# A nanobody against a Nocardia DUF6968 protein

The surface this nanobody covers combines a stretch of β-sheet, one face of a helix and the loops beside them, with hydrophobic side chains scattered among charged ones. It belongs to the target, a DUF6968 family protein from Nocardia, and the sequence here may be a single domain of it.

Target sequence: MNAREFGPPLGTRTVATASGSVDVTIGRPRQDSARPRIYLCPYRIGDRADAYAEGIDQVHALMSAIHSVSAILKIPRDWPGN

Starting nanobody: QVQLQESGGGLVQAGGSLRLSCAASGRTFGLLSMGWFRQAPGKEREFVAAITFIGDTTKYVDSVKGRFTISRDNSKNTVYLEMNSLKPEDTAVYYCGAAYTGSDGIIIAELYAYWGQGTQVTVSS

Computed backbone of the complex, before any changes:
């Protein structure tokens, strides 16, 4: 399947940041058909364009998406458990 | 936690070469994309070169293409920047960074979670 389609989400959370609340949607990690050693995890932050984190497997790709959200929103890396 | 330490900076004549190294501590080096950024006085930090965690994708800012080469050695937890044909405009503090992002994000400084202290590169005319 096209790696750039977001697909069905895993979940959405409203995240509080220093500049207000924003919705974060995490998509389902999946293998990239064009690069079979790479896994993609879609994510969306508010109104920003869809983005795709990468990993060596589904778990790494998911972790990469979570850390990318943390970096962009300037919130702790453990934000999903807080 | 990942700690990064740059080395290999110095003073060099225009046209010369330098090789920067960035040693990483920690157990997650193989899961991290690595990048080099630079900052000249009065300017914002600028992307220079990056390499994905698998090593299959490299990216360069246009002004260094053909002159700089990024590589990584996962057995030594080290990333390198080989700089050839240096110009005075390459003068800057060079920073090594590490990020959990892949090929689309490795040019974006805001996605880098860990940074080194920087190493000065000065290219004299």
């Amino acid at each position: 399947m096209n790696a750039r389609e977001f697909g069905p989400p895993l979940g959405t959370r409203t995240v509080a940041t220093a500049s207000g609340s924003v919705d974060v949607t995490i998509g389902r990690p999946r293998q990239d058909s064009a690069r079979p050693r790479i896994y993609l995890c879609p994510y969306r932050i508010g109104d920003r364009a869809d983005a795709y984190a990468e990993g060596i497997d589904q778990v790494h790709a998911l972790m990469s998406a979570i850390h990318s959200v943390s970096a962009i929103l300037k919130i702790p890396r453990d934000w999903p458990g807080n | 936690q990942v700690q990064l330490q740059e080395s290999g900076g110095g003073l060099v004549q225009a046209g010369g070469s330098l090789r920067l190294s960035c040693a990483a501590s920690g157990r997650t080096f193989g899961l991290l994309s690595m990048g080099w950024f630079r900052q000249a006085p009065g300017k914002e930090r600028e992307f220079v070169a990056a390499i994905t965690f698998i090593g299959d994708t490299t990216k360069y800012v246009d002004s260094v293409k053909g002159r700089f080469t990024i590589s990584r050695d996962n057995s030594k937890n080290t990333v390198y920047l080989e700089m050839n044909s240096l110009k005075p405009e390459d003068t800057a503090v060079y920073y090594c960074g590490a990020a959990y992002t892949g090929s689309d994000g490795i040019i974006i400084a805001e996605l880098y979670a860990y940074w080194g202290q920087g190493t000065q590169v000065t290219v004299s005319s």

All the structures and binding outcomes below are computed, not measured. A script picks the mutations and applies them to the working design, the best binder so far. Residues are numbered sequentially along each chain, not by an antibody scheme, and CDR1, CDR2 and CDR3 are the nanobody's binding loops.

## CDR2 and the patch around target Ile38

Q: What happens with I54L in CDR2 and T101V in CDR3?

A: The pair is predicted to be neutral and is not kept. Binder Ile54 rests against target Ile38, whereas Leu54 meets target Ile56, trading one hydrophobic contact for another. Binder Val101, like the threonine, only grazes target Ser68. Elsewhere, binder Ser103 loses a hydrogen bond to target Glu54.

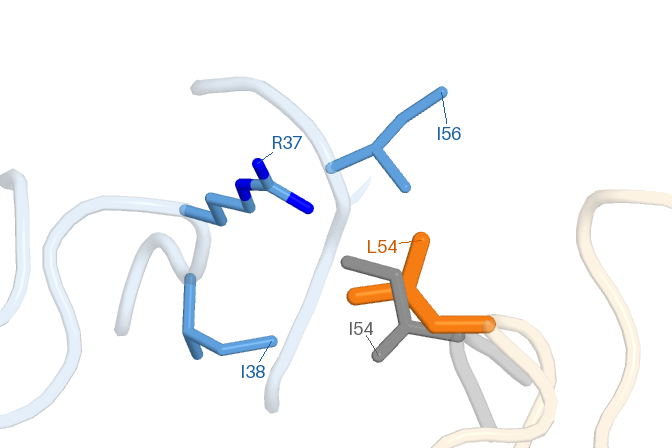
Close-up of I54L, with the old side chain in gray, the new one in orange, and target Arg37, Ile38 and Ile56 in blue. Only one of the repeated predictions is pictured each time, with dashes for its possible hydrogen bonds; the text counts only contacts that most of the models share.

Q: How about positive charges in both loops, with I54R and Y114K?

A: Predicted affinity falls. Binder Ile54 had lain against target Ile38, and binder Tyr114 against target Arg77. The variant cannot be placed reliably, but both new charges would sit near target arginines, so repulsion is a plausible cause.

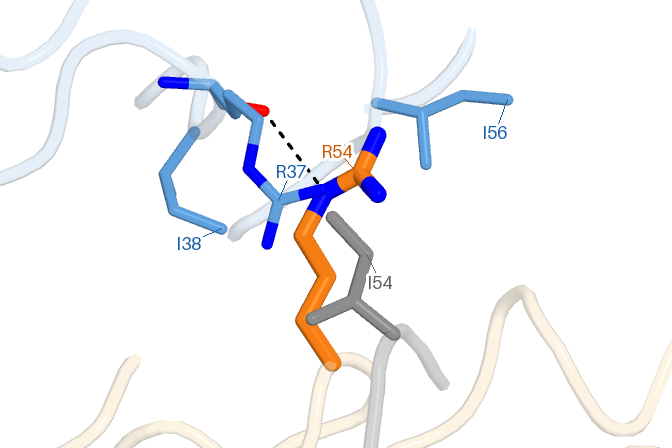
I54R beside target Arg37, Ile38 and Ile56.

Q: What do F53N and D56M do within CDR2?

A: They are expected to hurt. Binder Phe53 spreads across target Ile38, Glu54, Gly55, Ile56 and His60, while binder Asp56 only brushes the surface. The new binding geometry is uncertain, though a small, polar asparagine probably cannot cover what the ring did.

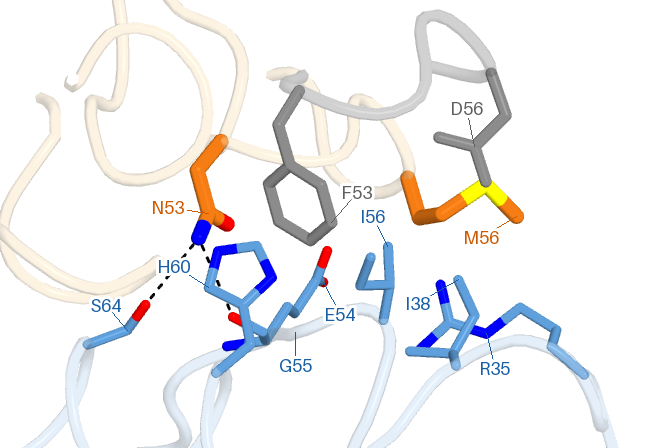
F53N and D56M with target residues including Arg35, Ile38, Glu54 and His60.

Q: And I54L paired with L31T in CDR1?

A: Predicted affinity is about unchanged, so the starting nanobody remains the working design. Binder Leu31 had touched target Ile56 and His60, with a backbone hydrogen bond to the latter, and Thr31 makes no lasting contact. Binder Leu54 reaches target Arg37 as well as Ile38, which may compensate.

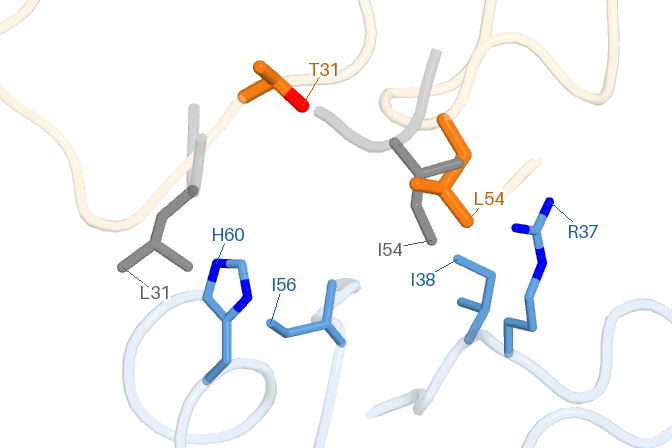
I54L and L31T with target Arg37, Ile38, Ile56 and His60.

## The strand around target Glu54

Q: What comes of F53L in CDR2 with T101V and S103W in CDR3?

A: The predicted effect is positive, and this becomes the working design. The nanobody shifts on the target. Binder Leu53 retains only target Glu54 from the phenylalanine's broad footprint, and binder Trp103 gives up the serine's hydrogen bonds to that glutamate. Binder Leu31, Leu111 and Tyr114 also lose contacts.

In exchange, binder Val101 settles against target Tyr43 and Tyr52, whose rings suit a methyl group in place of threonine's hydroxyl. Binder Asp56 gains a salt bridge to target Arg35, and binder Tyr100 hydrogen-bonds backbone to backbone with target Glu54. The new arrangement may explain the gain, but no single mutation can take the credit.

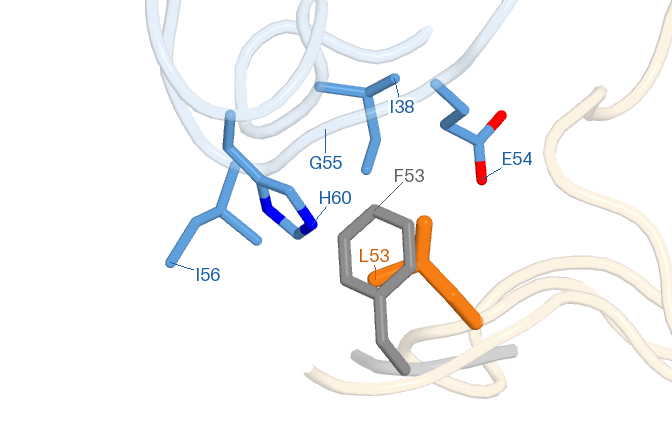
F53L with target Ile38, Glu54, Gly55, Ile56 and His60.

Q: How do L53T and D56S in CDR2 fare with Y100D in CDR3?

A: They bring a large predicted loss, with no dependable placement of the binder. Threonine offers target Glu54 less surface than leucine, and serine cannot form the salt bridge to target Arg35. Aspartate removes the ring lying along target Ser64, His67 and Ser68. Any of these could contribute.

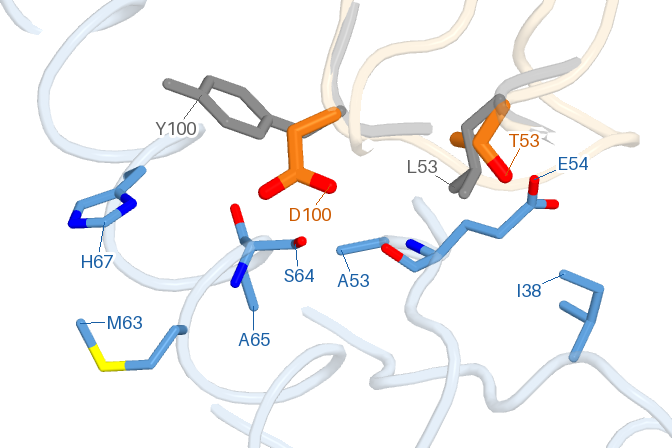
Y100D and L53T, laid onto the earlier design's pose, with target residues including Glu54, Ser64 and His67.

## The rim of the interface

Q: What if I54L comes with E110R in CDR3?

A: Predicted affinity rises, and both mutations are carried forward. Binder Leu54 touches target Arg37 and Ile38 just as the isoleucine did. Binder Glu110 had only skimmed target Arg48 and Ile72, whereas the longer Arg110 donates a hydrogen bond to the backbone of target Arg48. That bond is a plausible source of the gain, although E110R is not tested alone.

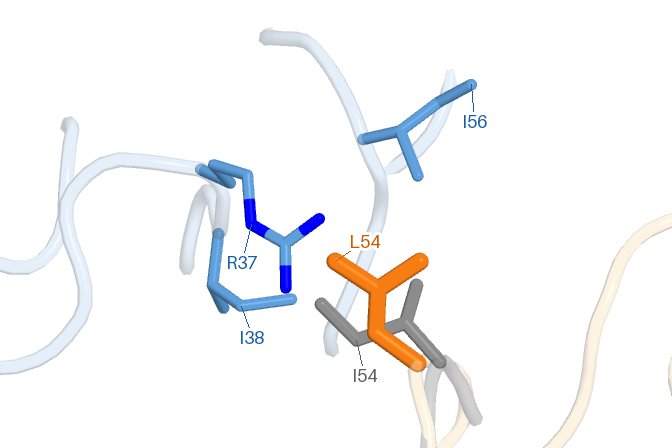
I54L next to target Arg37, Ile38 and Ile56.

Q: What is the effect of moving an aspartate along CDR3, with D104G and I107D?

A: It is predicted to be strongly deleterious. Binder Asp104 had leaned on target Met1, and binder Ile107 had no persistent target contact. The variant's position is unresolved, and these contacts do not explain so large a loss. Perhaps replacing a hydrophobic residue with a charge disturbs the loop's own shape.

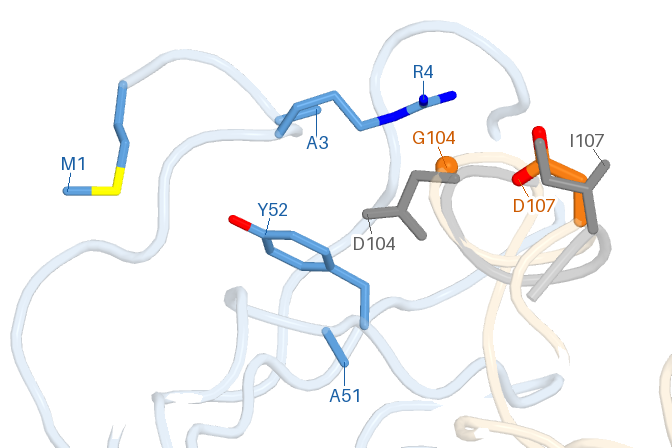
D104G and I107D with target Met1, Ala3, Arg4, Ala51 and Tyr52.

Q: How does CDR1 respond to T28N and L31S?

A: Predicted affinity falls sharply, and no clear binding mode emerges. Binder Thr28 had no stable partner on the target, and binder Leu31 now only grazes target His60. Again the contacts offer little explanation, so the effect may be indirect.

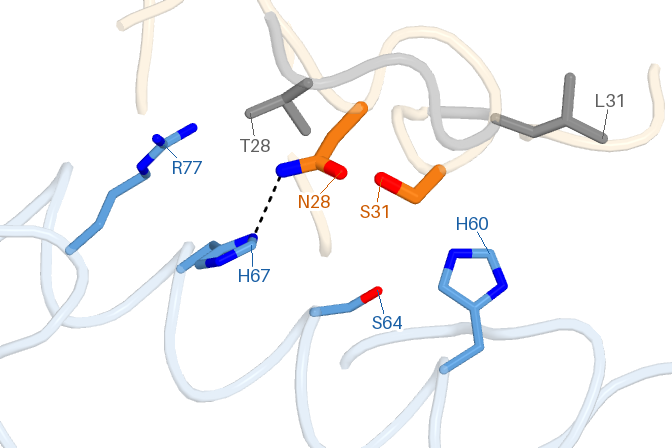
L31S and T28N with target His60, Ser64, His67 and Arg77.

## Across the target's helix and sheet

Q: What follows from L54S in CDR2 with Y100F and R110A in CDR3?

A: The predicted effect is strongly negative. Serine shortens the side chain that met target Arg37 and Ile38. Phenylalanine lacks the hydroxyl that presumably makes binder Tyr100's hydrogen bond to target Arg77, and alanine cannot replace binder Arg110's bond to target Arg48. The resulting complex is uncertain, and the causes cannot be separated.

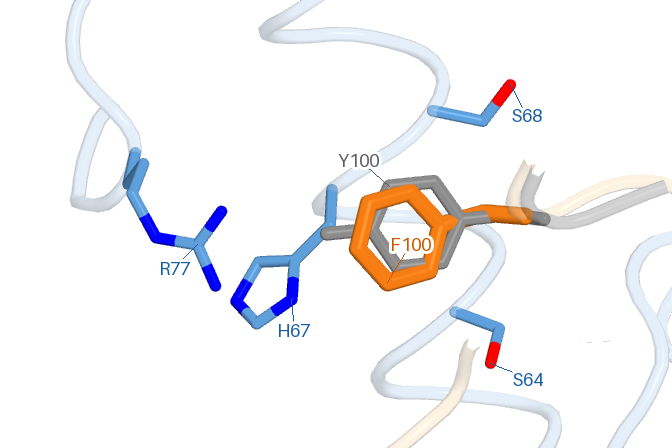
Y100F, laid onto the earlier design's pose, with target Ser64, His67, Ser68 and Arg77.

Q: What about restoring the original CDR3 with V101T, W103S and R110E?

A: This gives a large predicted loss. Binder Thr101 loses the valine's contact with target Tyr43, and binder Tyr100 switches a hydrogen bond from target Arg77 to His67. Binder Ser103 regains a backbone hydrogen bond to target Glu54, and binder Glu110 forms a salt bridge with target Arg48. These attractive polar contacts apparently fail to make up for what the three replaced side chains supplied.

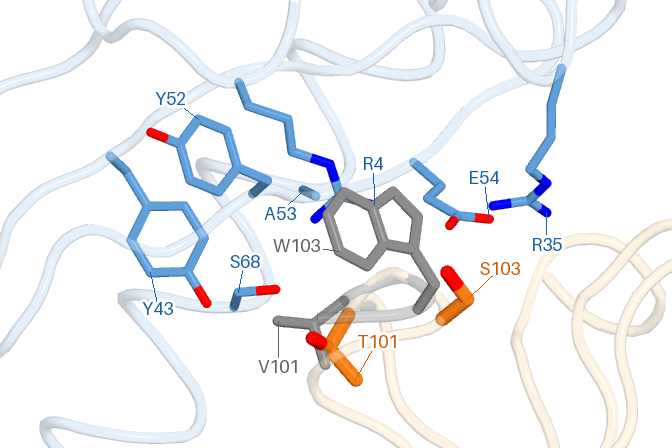
V101T and W103S with target residues including Tyr43, Tyr52 and Glu54.

Q: What does Y100M do on its own?

A: It is expected to hurt badly, and here the loss belongs to one mutation. Binder Tyr100 lies on the target helix at Ser64, His67 and Ser68 while its backbone bonds to the target strand at Glu54. With methionine, the nanobody has no well-defined position. A flexible chain, lacking both ring and hydroxyl, probably bridges helix and strand less well.

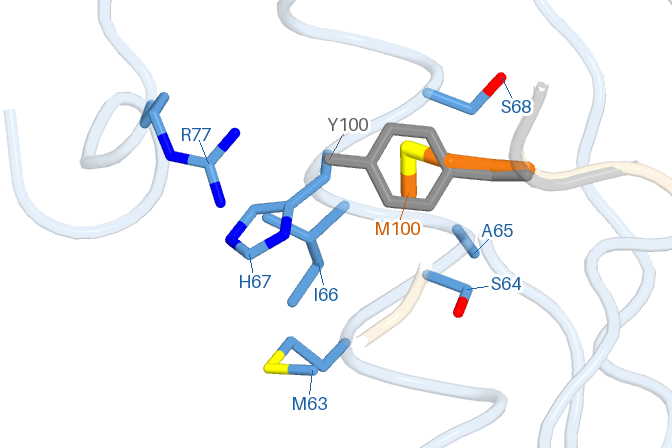
Y100M, laid onto the earlier design's pose, with target Met63 through Ser68 and Arg77.

Q: How do L54W and D56S work out in CDR2?

A: Predicted affinity drops steeply, leaving the binding geometry in doubt. Tryptophan may be too bulky for the leucine's place against target Arg37 and Ile38. Serine also removes the charge that paired binder Asp56 with target Arg35.

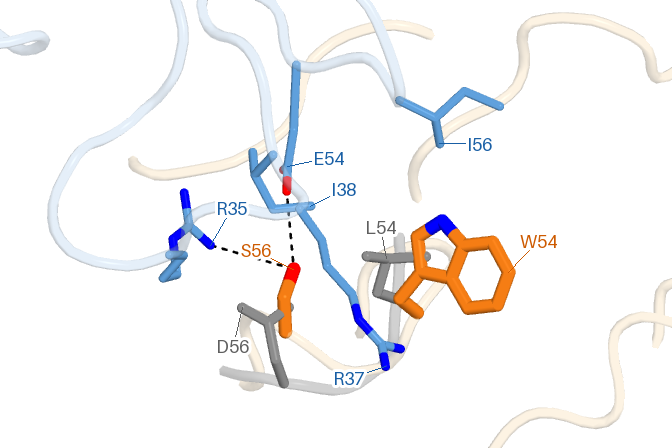
L54W and D56S with target Arg35, Arg37, Ile38, Glu54 and Ile56.

Q: And T52Q in CDR2 with Y100N in CDR3?

A: The pair is predicted to be highly deleterious and yields no trustworthy complex. Binder Thr52 had made only light contact with target Arg35 and Glu54. Losing the tyrosine from the target helix could be enough, as Y100M suggests, though the longer glutamine may contribute.

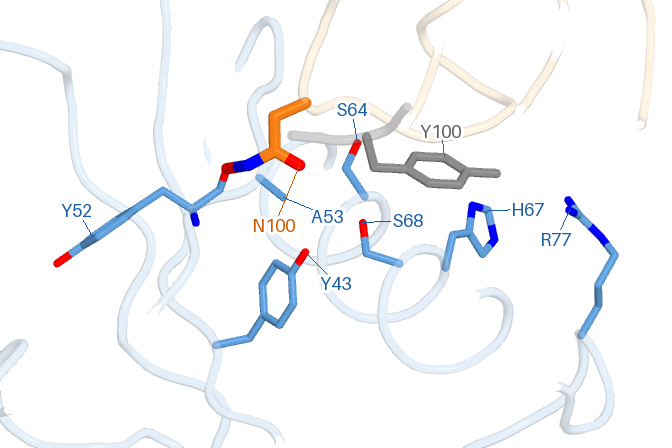
Y100N with target residues including Tyr52, Ser64, His67 and Ser68.

## The flanks at target Ala71 and Arg35

Q: What happens when D104G comes with A113P in CDR3?

A: There is a predicted gain, and both join the working design. Binder Gly104 lets go of target Met1, while binder Pro113 sits against target Ala71, which the alanine only brushed. Binder Tyr114 also meets that residue, binder Trp103 meets target Tyr52, and binder Thr57 hydrogen-bonds to target Arg35.

Proline adds nonpolar surface and restricts the backbone, which may help seat the loop. Since D104G is tolerated here, I107D looks the likelier cause of the earlier loss.

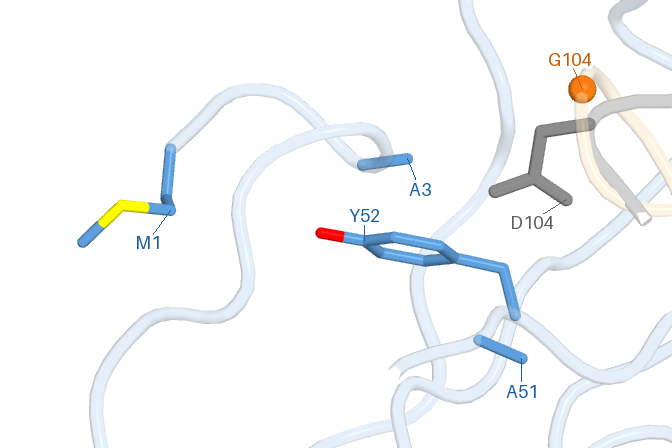
D104G with target Met1, Ala3, Ala51 and Tyr52.

Q: What about L54W in CDR2 with Y114L in CDR3?

A: The predicted effect is heavily negative, and the binder's placement becomes unclear. Binder Leu54 had nestled among target Arg37, Ile38 and Ile56, with binder Tyr114 against target Ala71. Another loss involving Trp54 fits a size limit there, but removing the tyrosine ring may matter too.

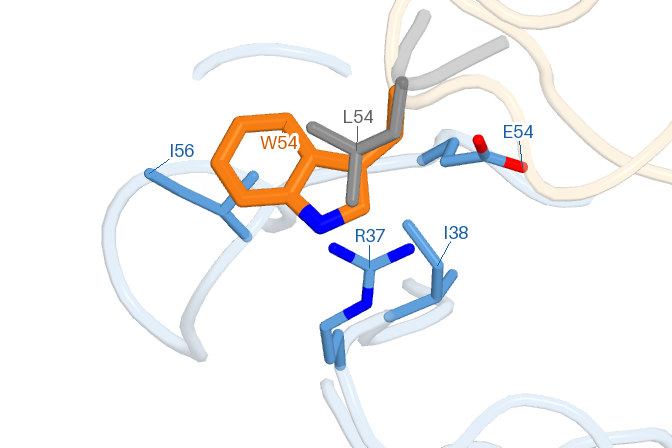
L54W, laid onto the earlier design's pose, with target Arg37, Ile38, Glu54 and Ile56.

Q: What does T57D in CDR2 do on its own?

A: It is predicted to be beneficial and is kept. Where binder Thr57 made a hydrogen bond, Asp57 lies against target Arg35 and forms a salt bridge. With binder Asp56 next door, better charge complementarity around the arginine is the likely reason.

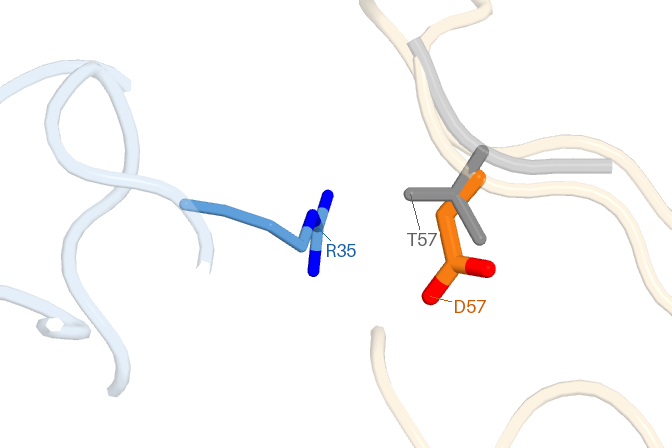
T57D beside target Arg35.

Q: How does CDR2 take T52I, L53M and L54Q together?

A: The result is a large predicted loss with no reliable binding mode, so the working design stands. Isoleucine lacks the hydroxyl of binder Thr52, which by now hydrogen-bonds to target Arg35. Methionine changes the shape presented to target Glu54, and glutamine brings a polar amide to target Ile38 and Ile56. Each could play a part.

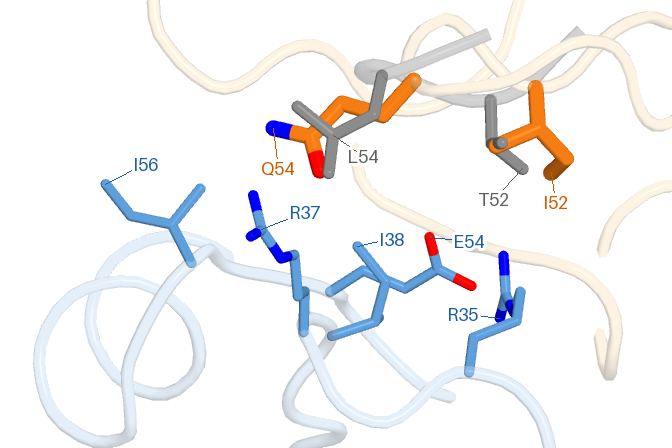
L54Q and T52I with target Arg35, Arg37, Ile38, Glu54 and Ile56.

## The whole interface

The best design carries F53L, I54L, T57D, T101V, S103W, D104G, E110R and A113P. Its predicted binding is far better than the starting nanobody's, with moderate confidence in the modelled interface.

Final nanobody: QVQLQESGGGLVQAGGSLRLSCAASGRTFGLLSMGWFRQAPGKEREFVAAITLLGDDTKYVDSVKGRFTISRDNSKNTVYLEMNSLKPEDTAVYYCGAAYVGWGGIIIARLYPYWGQGTQVTVSS

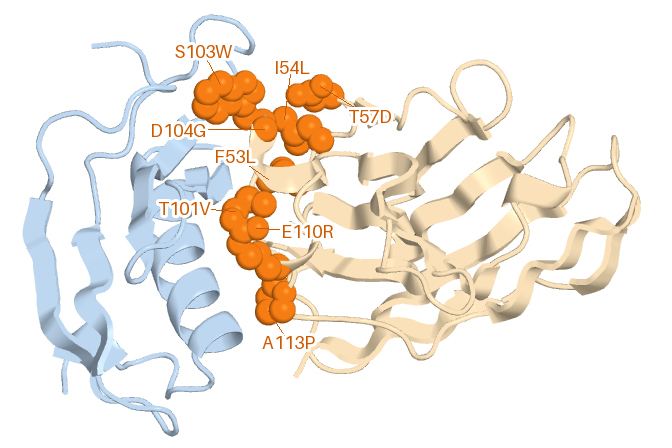
The final complex, with the target in pale blue, the binder in pale orange and side chains that differ from the start as orange spheres.

In CDR3, the predictions favor a tyrosine at binder position 100, with its ring on the target helix and its backbone bonded to target Glu54. Binder Gly102 extends that backbone pairing to target Tyr52. They also favor binder Val101 and Trp103 by the target's tyrosines, Pro113 by target Ala71, and Arg110, though these are supported only in combination with other mutations.

In CDR2, they favor negative charge around target Arg35, supplied by binder Asp56 and Asp57, alongside a hydrogen bond from binder Thr52. Binder position 54 appears to suit a medium-sized aliphatic side chain, leucine or isoleucine, against the target's Ile38 patch.

The predictions argue most directly against replacing binder Tyr100. More tentatively, since the mutations came in groups, they disfavor charged, polar or very bulky residues at binder position 54, losing the acid at 56, and adding one at 107.